A surface that mixes charged side chains, hydrophobic groups and glycine-rich loops poses a chemical problem: a binder must displace water from it while repaying the polar groups that lose their solvent. Here the surface belongs to the CPS-53 (KpLE1) prophage protein, and the binder is a nanobody with three variable loops, CDR1 to CDR3. All structures and effects on binding are computed, and none has been tested by experiment.

Target sequence: MASERSTDVQAFIGELDGGVFETKIGAVLSEVASGVMNTKTKGKVSLNLEIEPFDENRVKIKHKLSYVRPTNRGKISEEDTTETPMYVNRGGRLTILQEDQGQLLTLAGEPDGKLRAAGR

Starting nanobody: QVQLQESGGGLVQPGGSLRLSCAASGFTFSRSYMSWVRQAPGEGREWVSTINSAGEMTYYADSVKGRFTIARDNVKNTLYLLMDSLKSDDTAVYYCARIDINRGKFDYWGQGTQVTVSS

The predicted pose of the binder on its target:
Amino acid sequence: MASERSTDVQAFIGELDGGVFETKIGAVLSEVASGVMNTKTKGKVSLNLEIEPFDENRVKIKHKLSYVRPTNRGKISEEDTTETPMYVNRGGRLTILQEDQGQLLTLAGEPDGKLRAAGR
Amino acid sequence: QVQLQESGGGLVQPGGSLRLSCAASGFTFSRSYMSWVRQAPGEGREWVSTINSAGEMTYYADSVKGRFTIARDNVKNTLYLLMDSLKSDDTAVYYCARIDINRGKFDYWGQGTQVTVSS
């Protein structure tokens, strides 16, 4: 077990929704903290993670950010949920890219070198 | 329609530097993982680097770690590759590619820009 590491939490959080989730957490923390200081009233920020099957070597991380921000007239509550597929590697380690594949290109096929339109 | 257009390639001496750019249009760039892939003459394509949508997580092939830096500007919809300490082995056509994370593969490619490192 010492030679196999668990999930790198910093990398894991940083890859949720391609990094957008982490940016949103930062913004929410600042807004709630400001609301707390302005009102001298408690706020709350919650992170919820659910892990579901996705395919043979991946799970889907369903990640929810919710908060209660105090205001002078009461409170504002919001929540947001997104999903991110993650590879389950040796030892249960979660990563956005599969660790033991060498290069991403060998999994995704070869580029043909031509500029492509998306279709129209 | 998805379009990726690379630029910034050229001829440099060993030890030199270049900055490649990739202008993206036709999709939500700020929501996409992006990569650089290169192909030397007579060889298969080699993955170089990947950056996540927010630009905070970066990944490099061992052959370029410490010398290359991937970056993105989500306001200008532009992907970059800063290449330092260039070697003759870095000579290749460099492609900008978009990753379909759900399928685990590249789905769109640019036409490439030539980088030549020679004395």
């Amino acid at each position: 077990m010492a030679s196999e590491r668990s999930t790198d939490v910093q990398a894991f959080i940083g890859e949720l929704d391609g990094g957008v989730f982490e940016t949103k957490i930062g913004a929410v923390l600042s807004e709630v903290a400001s609301g707390v200081m302005n009102t001298k009233t408690k706020g709350k920020v919650s992170l919820n993670l659910e892990i579901e099957p996705f395919d043979e070597n991946r799970v889907k991380i369903k990640h929810k950010l919710s908060y209660v921000r105090p205001t002078n007239r009461g409170k504002i509550s919001e929540e947001d949920t997104t999903e991110t597929p993650m590879y389950v590697n040796r030892g249960g380690r979660l990563t956005i890219l599969q660790e033991d594949q060498g290069q991403l290109l060998t999994l995704a096929g070869e580029p043909d070198g031509k500029l492509r339109a998306a279709g129209r | 329609q998805v379009q990726l257009q690379e630029s910034g390639g050229g001829l440099v001496q060993p030890g030199g530097s270049l900055r490649l750019s990739c202008a993206a249009s036709g999709f939500t760039f700020s929501r996409s993982y992006m990569s650089w892939v290169r192909q030397a003459p007579g060889e298969g394509r080699e993955w170089v680097s990947t950056i996540n949508s927010a630009g905070e997580m970066t990944y490099y092939a061992d052959s370029v770690k410490g010398r290359f830096t991937i970056a993105r500007d989500n306001v200008k919809n532009t992907l970059y590759l800063l290449m330092d300490s260039l070697k003759s082995d870095d000579t290749a056509v460099y492609y900008c590619a978009r990753i379909d994370i759900n399928r685990g593969k590249f789905d769109y490619w640019g036409q490439g820009t030539q980088v030549t490192v020679s004395s």

Residues are numbered sequentially along each chain, not by an antibody scheme. Every replacement is made in the working design, the best nanobody so far. At first this is the starting sequence, which cannot be placed on the target with confidence.

Under Y33H in CDR1 and K105W in CDR3, predicted affinity goes down. One replacement shrinks an aromatic side chain and the other exchanges a charge for a large ring. Neither design has a reliable placement, so contacts cannot explain the loss.

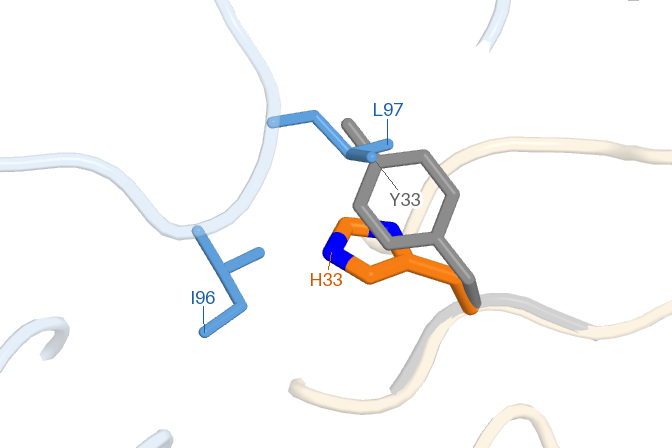
Y33H near target I96 and L97, with the earlier binder laid onto the new pose, the old side chain in gray, the new in orange and target residues in blue. Throughout, dashed lines are the polar contacts of just the one model drawn; some don't hold up in repeat predictions, and the text doesn't count them.

For Y59V in CDR2, the predicted outcome is a loss of affinity. Valine lacks the ring, reach and hydroxyl of tyrosine, but the pose is too uncertain to show which matters.

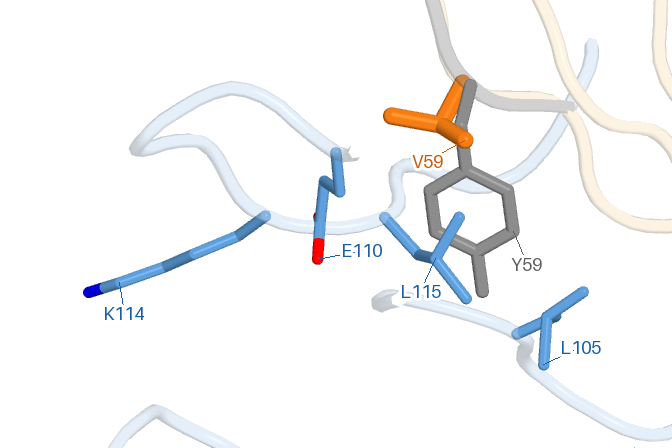
Y59V with target L105, E110, K114 and L115, the earlier binder laid onto the new pose.

Given N52S, also in CDR2, the variant is expected to bind less well than the working design. Serine keeps a polar group on a shorter side chain, whose partners cannot be reliably assigned.

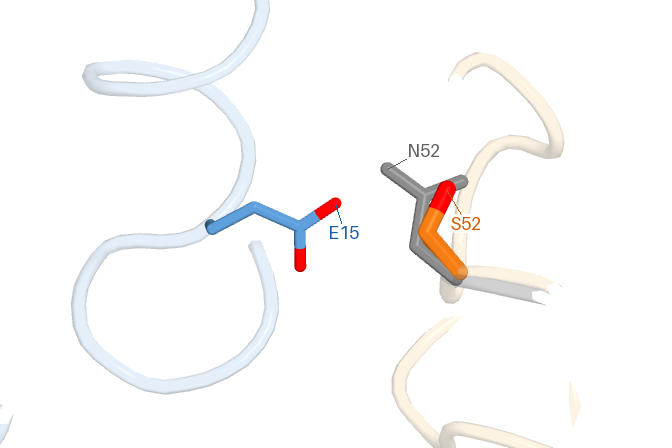
N52S beside target E15, the earlier binder laid onto the new pose.

Under M57T, computed affinity falls. A flexible hydrophobic side chain in CDR2 becomes short, branched and polar, again without a dependable structure to interpret.

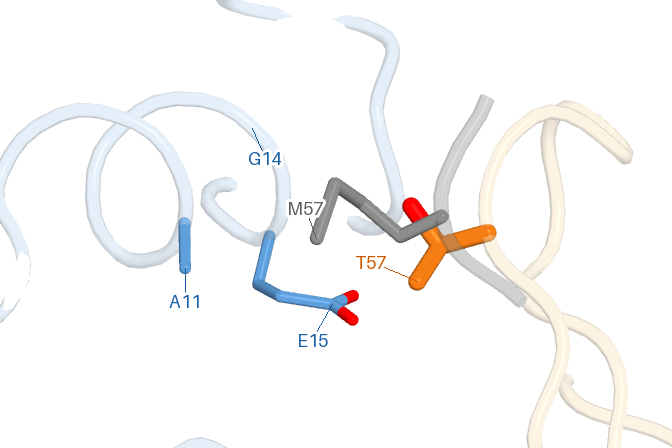
M57T with target A11, G14 and E15.

For R31M in CDR1 together with N52S, the prediction is weaker binding, and the placement remains unresolved. Since N52S is unfavorable alone, the effect of removing the arginine is unclear. The starting sequence remains the working design.

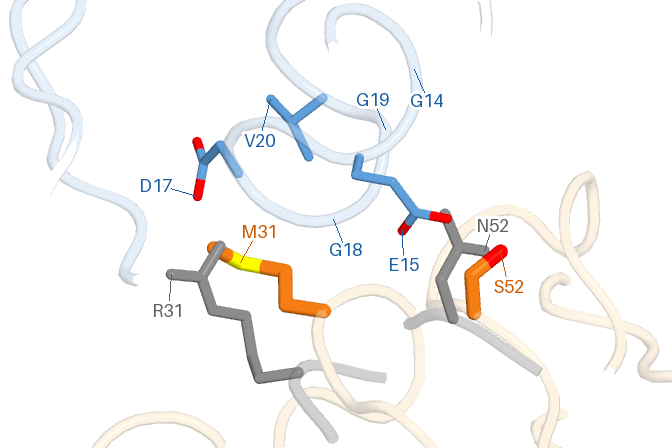
R31M and N52S with target G14, E15 and D17 through V20.

Given N102W in CDR3, the variant is expected to surpass the working design in binding, and it takes up a well-defined pose. The tryptophan lies against target F54, K60, E83, T84 and P85, and makes a backbone hydrogen bond to target R58. The old asparagine's contacts are unknown, but a broad indole ring can cover much more of these strands, including the carbon portions of charged side chains, and probably anchors the loop. This becomes the working design.

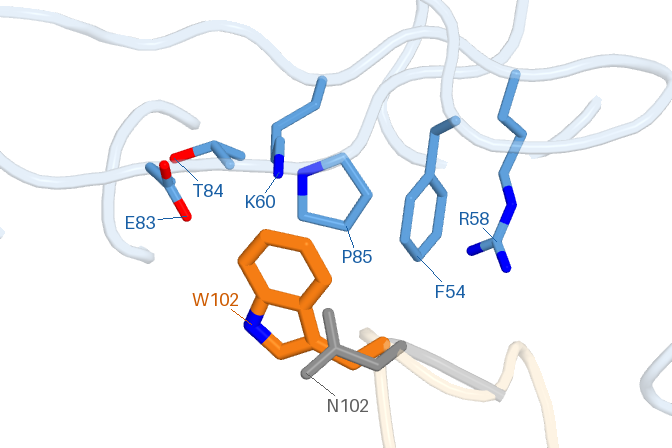
N102W among target F54, R58, K60, E83, T84 and P85.

Under S53D in CDR2 and G104R in CDR3, predicted affinity drops sharply and the defined pose is lost. Beforehand, binder S53 rests on target G18, while binder G104 grazes target R58, Y87 and T106. A carboxylate against the glycine loop or a bulky cation near target R58 could each be costly, and the pair does not separate them.

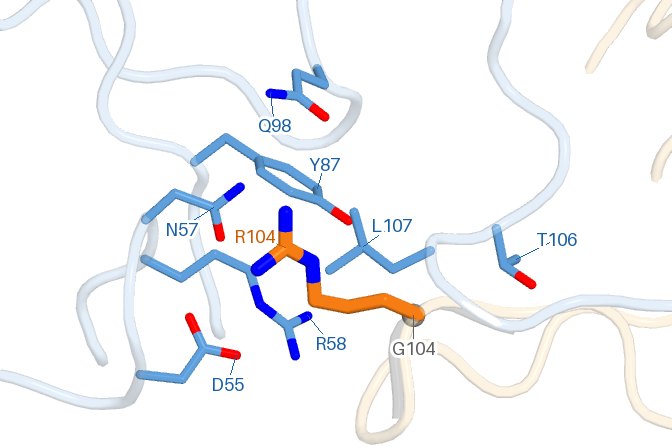
G104R laid onto the earlier pose, near target R58, Y87, T106 and L107.

For Y108L in CDR3, the predicted outcome is essentially unchanged affinity. Tyrosine leans on target R116, whereas leucine finds no lasting partner and the pose shifts. That contact appears dispensable, but with no gain the tyrosine stays.

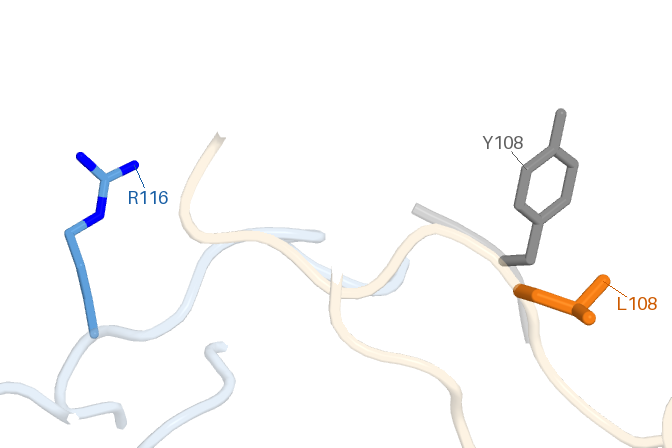
Y108L beside target R116.

Given N52R, the variant is expected to fall short of the working design in binding. Asparagine hydrogen-bonds to target E15; arginine merely lies against it, despite their opposite charges. Binder S53 trades packing on target G18 for a hydrogen bond, and binder A54 loses its backbone bond to target G18 and its contact with target G19. The longer side chain seems to disturb the fit of CDR2.

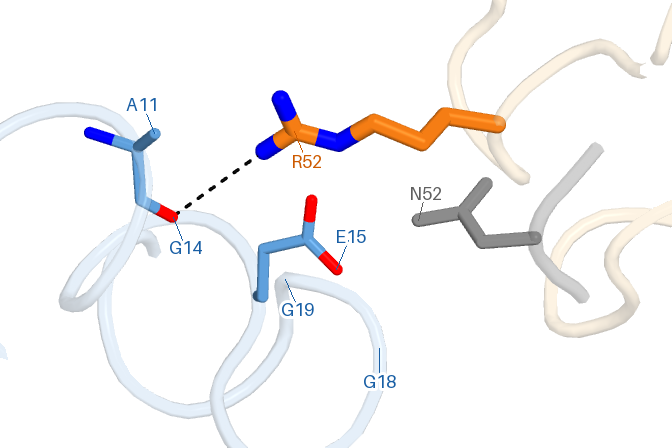
N52R with target A11, G14, E15, G18 and G19.

Under K105W alone, modeled affinity holds about steady. Lysine contacts target T106 and A108, tryptophan meets target A118 instead, and binder N52 gains contact with target G18. The exchange appears roughly even and is not carried forward.

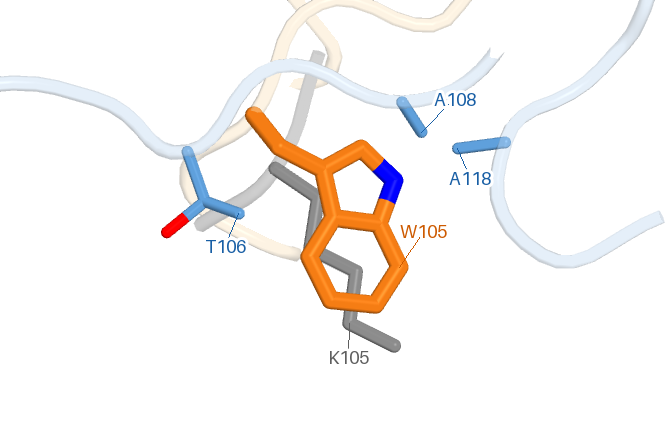
K105W with target T106, A108 and A118.

For A54T in CDR2 with G104A in CDR3, the predicted outcome is a gain of affinity. Threonine preserves the backbone bond to target G18 and the packing on target G19, and also reaches target V20. Alanine, like glycine, only brushes target R58 and Y87. As the pose adjusts, binder N52 and M57 gain packing on target G18 and G14, respectively, while binder N52 loses its bond to target E15 and binder F106 leaves target L105. Added hydrophobic contact or a less flexible CDR3 could explain the gain. Neither replacement is isolated, and both enter the working design.

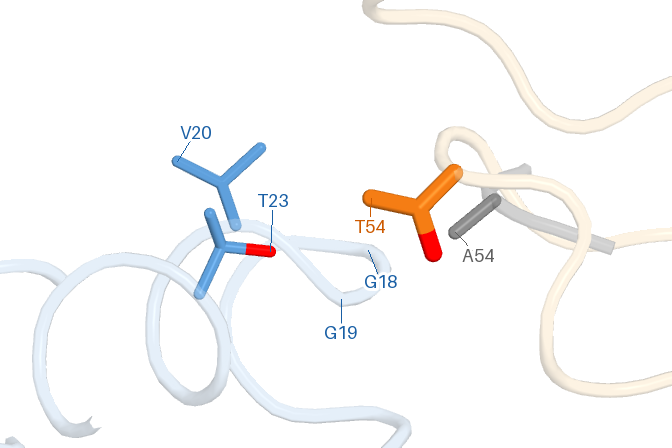
A54T with target G18, G19, V20 and T23.

Given R31Y, the variant is expected to bind more weakly than the working design. Arginine forms a salt bridge with target D17, whereas tyrosine holds no persistent contact and the pose moves. This loop aspartate apparently calls for a positive partner, which a neutral ring cannot supply.

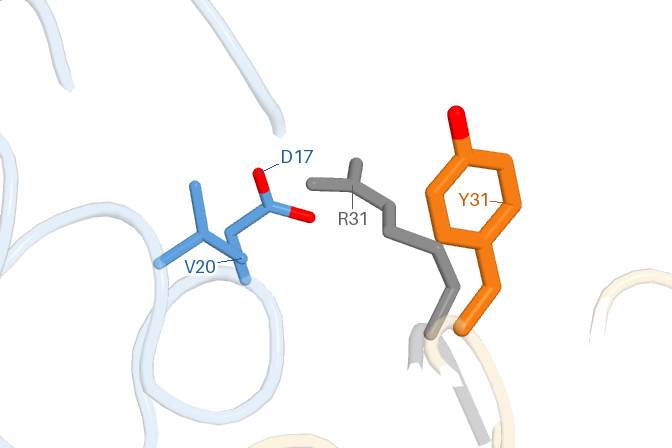
R31Y near target D17 and V20.

Under Y59G and A104P, predicted affinity falls steeply, and the nanobody can no longer be reliably placed. Glycine removes a tyrosine that hydrogen-bonds to target E15 and packs against target E15, I96 and L97. Proline restricts the CDR3 backbone where alanine lightly touches the target. Either change, or both, could be responsible.

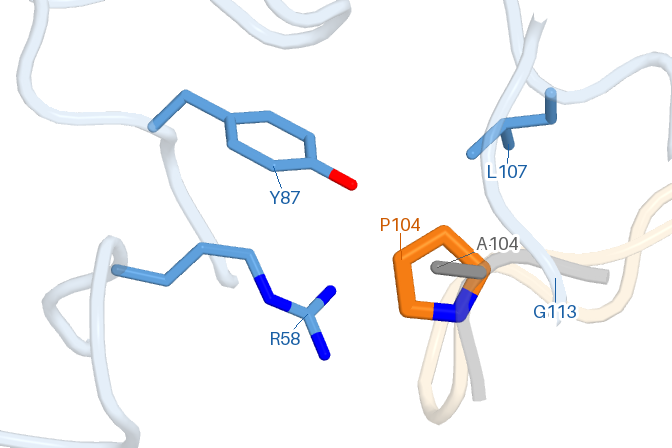
A104P laid onto the earlier pose, near target R58, Y87, L107 and G113.

For Y33W with A104G, the predicted outcome is lower affinity. Tryptophan retains the tyrosine's packing on target E15, G18 and I96 but loses its hydrogen bonding to the side chain and backbone of E15. Glycine makes the same glancing contacts as alanine. In the shifted pose, binder R45 reaches target P111, while binder M57, Y59 and F106 each give up some packing. The missing hydroxyl is a plausible cause, although a looser CDR3 may contribute.

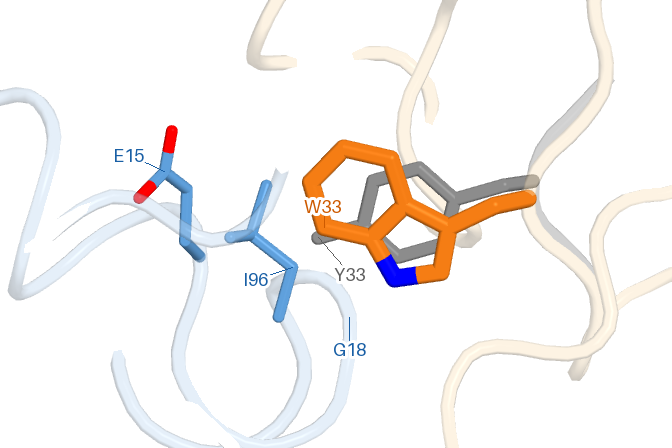
Y33W with target E15, G18 and I96.

Given I101P in CDR3, the variant is expected to fall far short of the working design in binding. The backbone hydrogen bond to target R58 survives, but packing on target P85 and I96 disappears. The pose changes, drawing binder M57 off target G14 and binder Y59 off target I96. Isoleucine probably fills a hydrophobic space that proline cannot reach, and proline may also distort the loop.

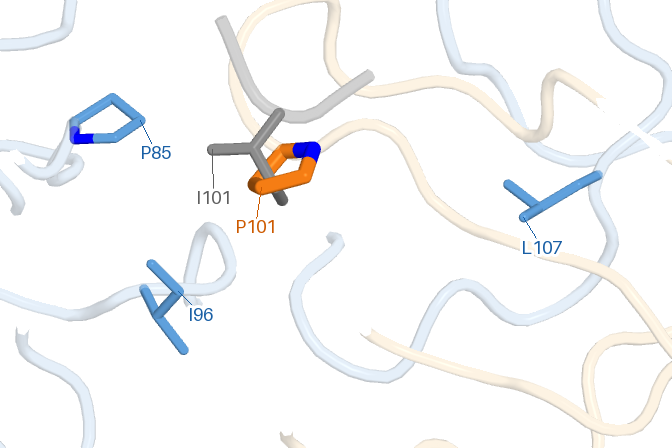
I101P with target P85, I96 and L107.

Under T50Y in CDR2, computed affinity stays about level. Threonine touches target L97 and tyrosine extends to target I96 as well, but the pose shifts and binder Y59 loses contact with both. One ring seems to take over the work of another, and the working design keeps threonine.

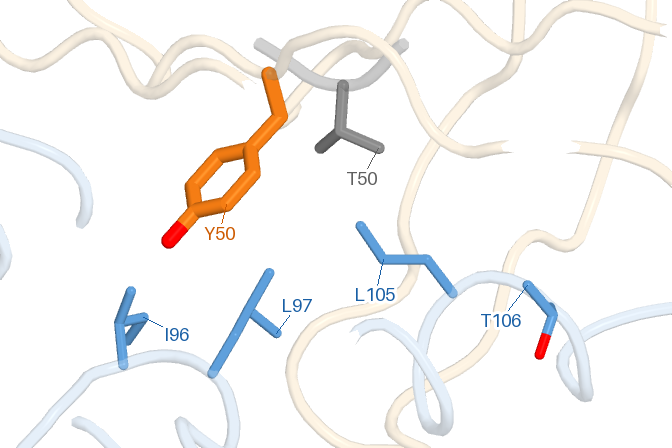
T50Y with target I96, L97, L105 and T106.

For A104E, the predicted outcome is a large loss of affinity. Where alanine makes little contact, glutamate forms a salt bridge with target R58, hydrogen-bonds to target Y87 and packs against target R58 and L107. These contacts look favorable and do not explain the result. The pose moves, so the cost may lie in accommodating and desolvating a long charged side chain.

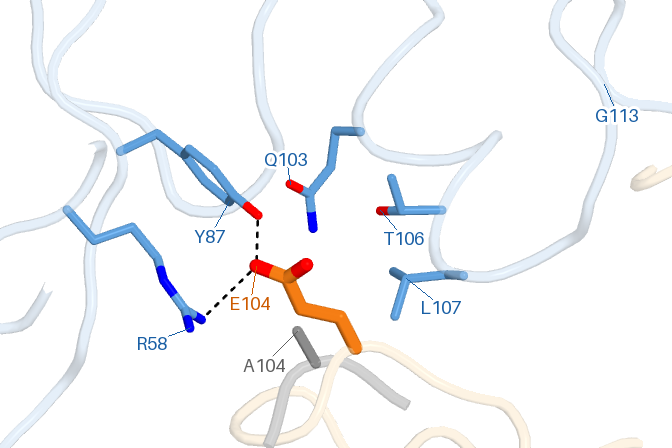
A104E with target R58, Y87, Q103, T106, L107 and G113.

Given E56R in CDR2, the variant is expected to bind better than the working design. Glutamate sits close to the like charge of target E22. Arginine instead lies along E22, forms a salt bridge with it and hydrogen-bonds to the backbone of target Q10. Turning repulsion into attraction probably outweighs the contact that binder F106 loses with target L107 as the pose adjusts. The replacement is carried forward.

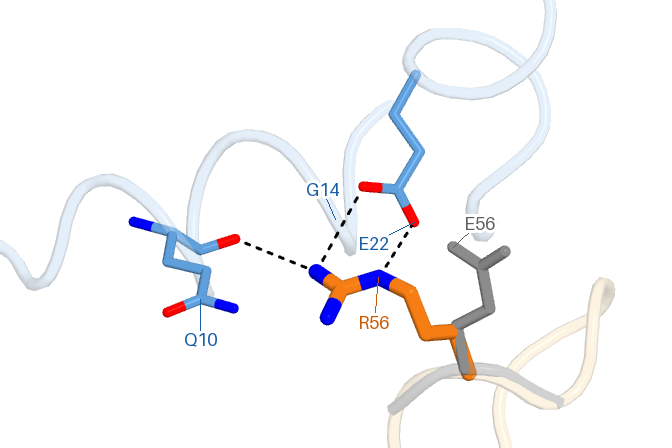
E56R with target Q10, G14 and E22.

Under A104D and F106W in CDR3, predicted affinity is little changed, although the pose shifts. Aspartate packs against target Y87 and hydrogen-bonds to it, while tryptophan contacts target L115 as phenylalanine does. Negative charge at binder position 104 is thus tolerable in this setting, perhaps because aspartate is shorter than glutamate or because the tryptophan compensates. Neither replacement is kept.

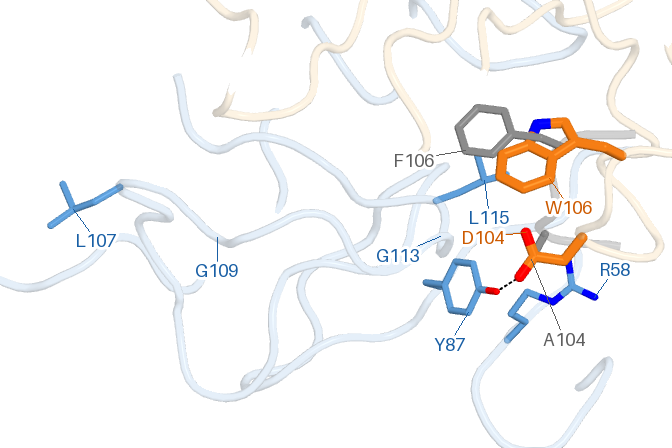
A104D and F106W with target R58, Y87, L107, G109, G113 and L115.

The best design of the series carries A54T, E56R, N102W and G104A. It has a confidently modeled interface and is predicted to bind far better than the starting nanobody.

Final sequence: QVQLQESGGGLVQPGGSLRLSCAASGFTFSRSYMSWVRQAPGEGREWVSTINSTGRMTYYADSVKGRFTIARDNVKNTLYLLMDSLKSDDTAVYYCARIDIWRAKFDYWGQGTQVTVSS

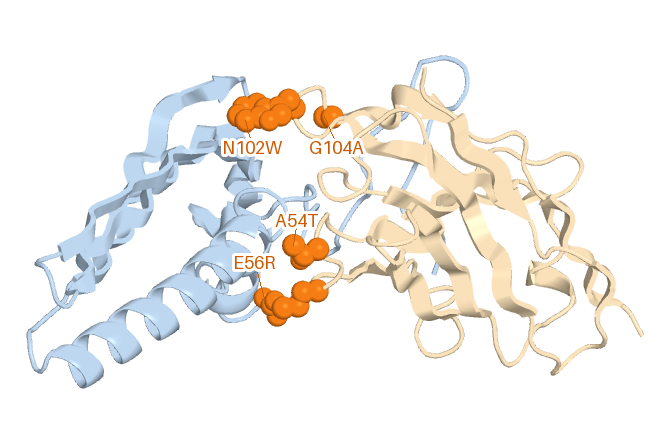
The final complex, with the target in pale blue, the nanobody in pale orange and the side chains that differ from the start as orange spheres.

The predictions favor a binder that sets hydrophobic CDR3 side chains against the target's strands and the adjoining loop. Binder position 102 suits a broad tryptophan over target F54, K60 and E83 through P85, and position 101 an isoleucine against target P85 and I96. Around the target's acidic residues, they favor arginine at binder positions 31 and 56, paired with target D17 and E22. Tyrosines at binder positions 33 and 59 combine packing with hydrogen bonding to target E15, and binder M57 lies along the same helix. Compact residues at binder positions 52 to 54, here asparagine, serine and threonine, allow hydrogen bonding to the backbone around target G18.

The predictions argue against an acid facing target E22, a long side chain at binder position 52, proline at 101 and removal of the ring at 59. Binder position 104 is most safely kept small, since glutamate there gains a salt bridge and still sharply lowers predicted affinity. Added aromatic bulk at binder positions 50 and 105 brings no clear benefit; new contacts appear most useful when they add to the existing fit without displacing an equivalent part of it.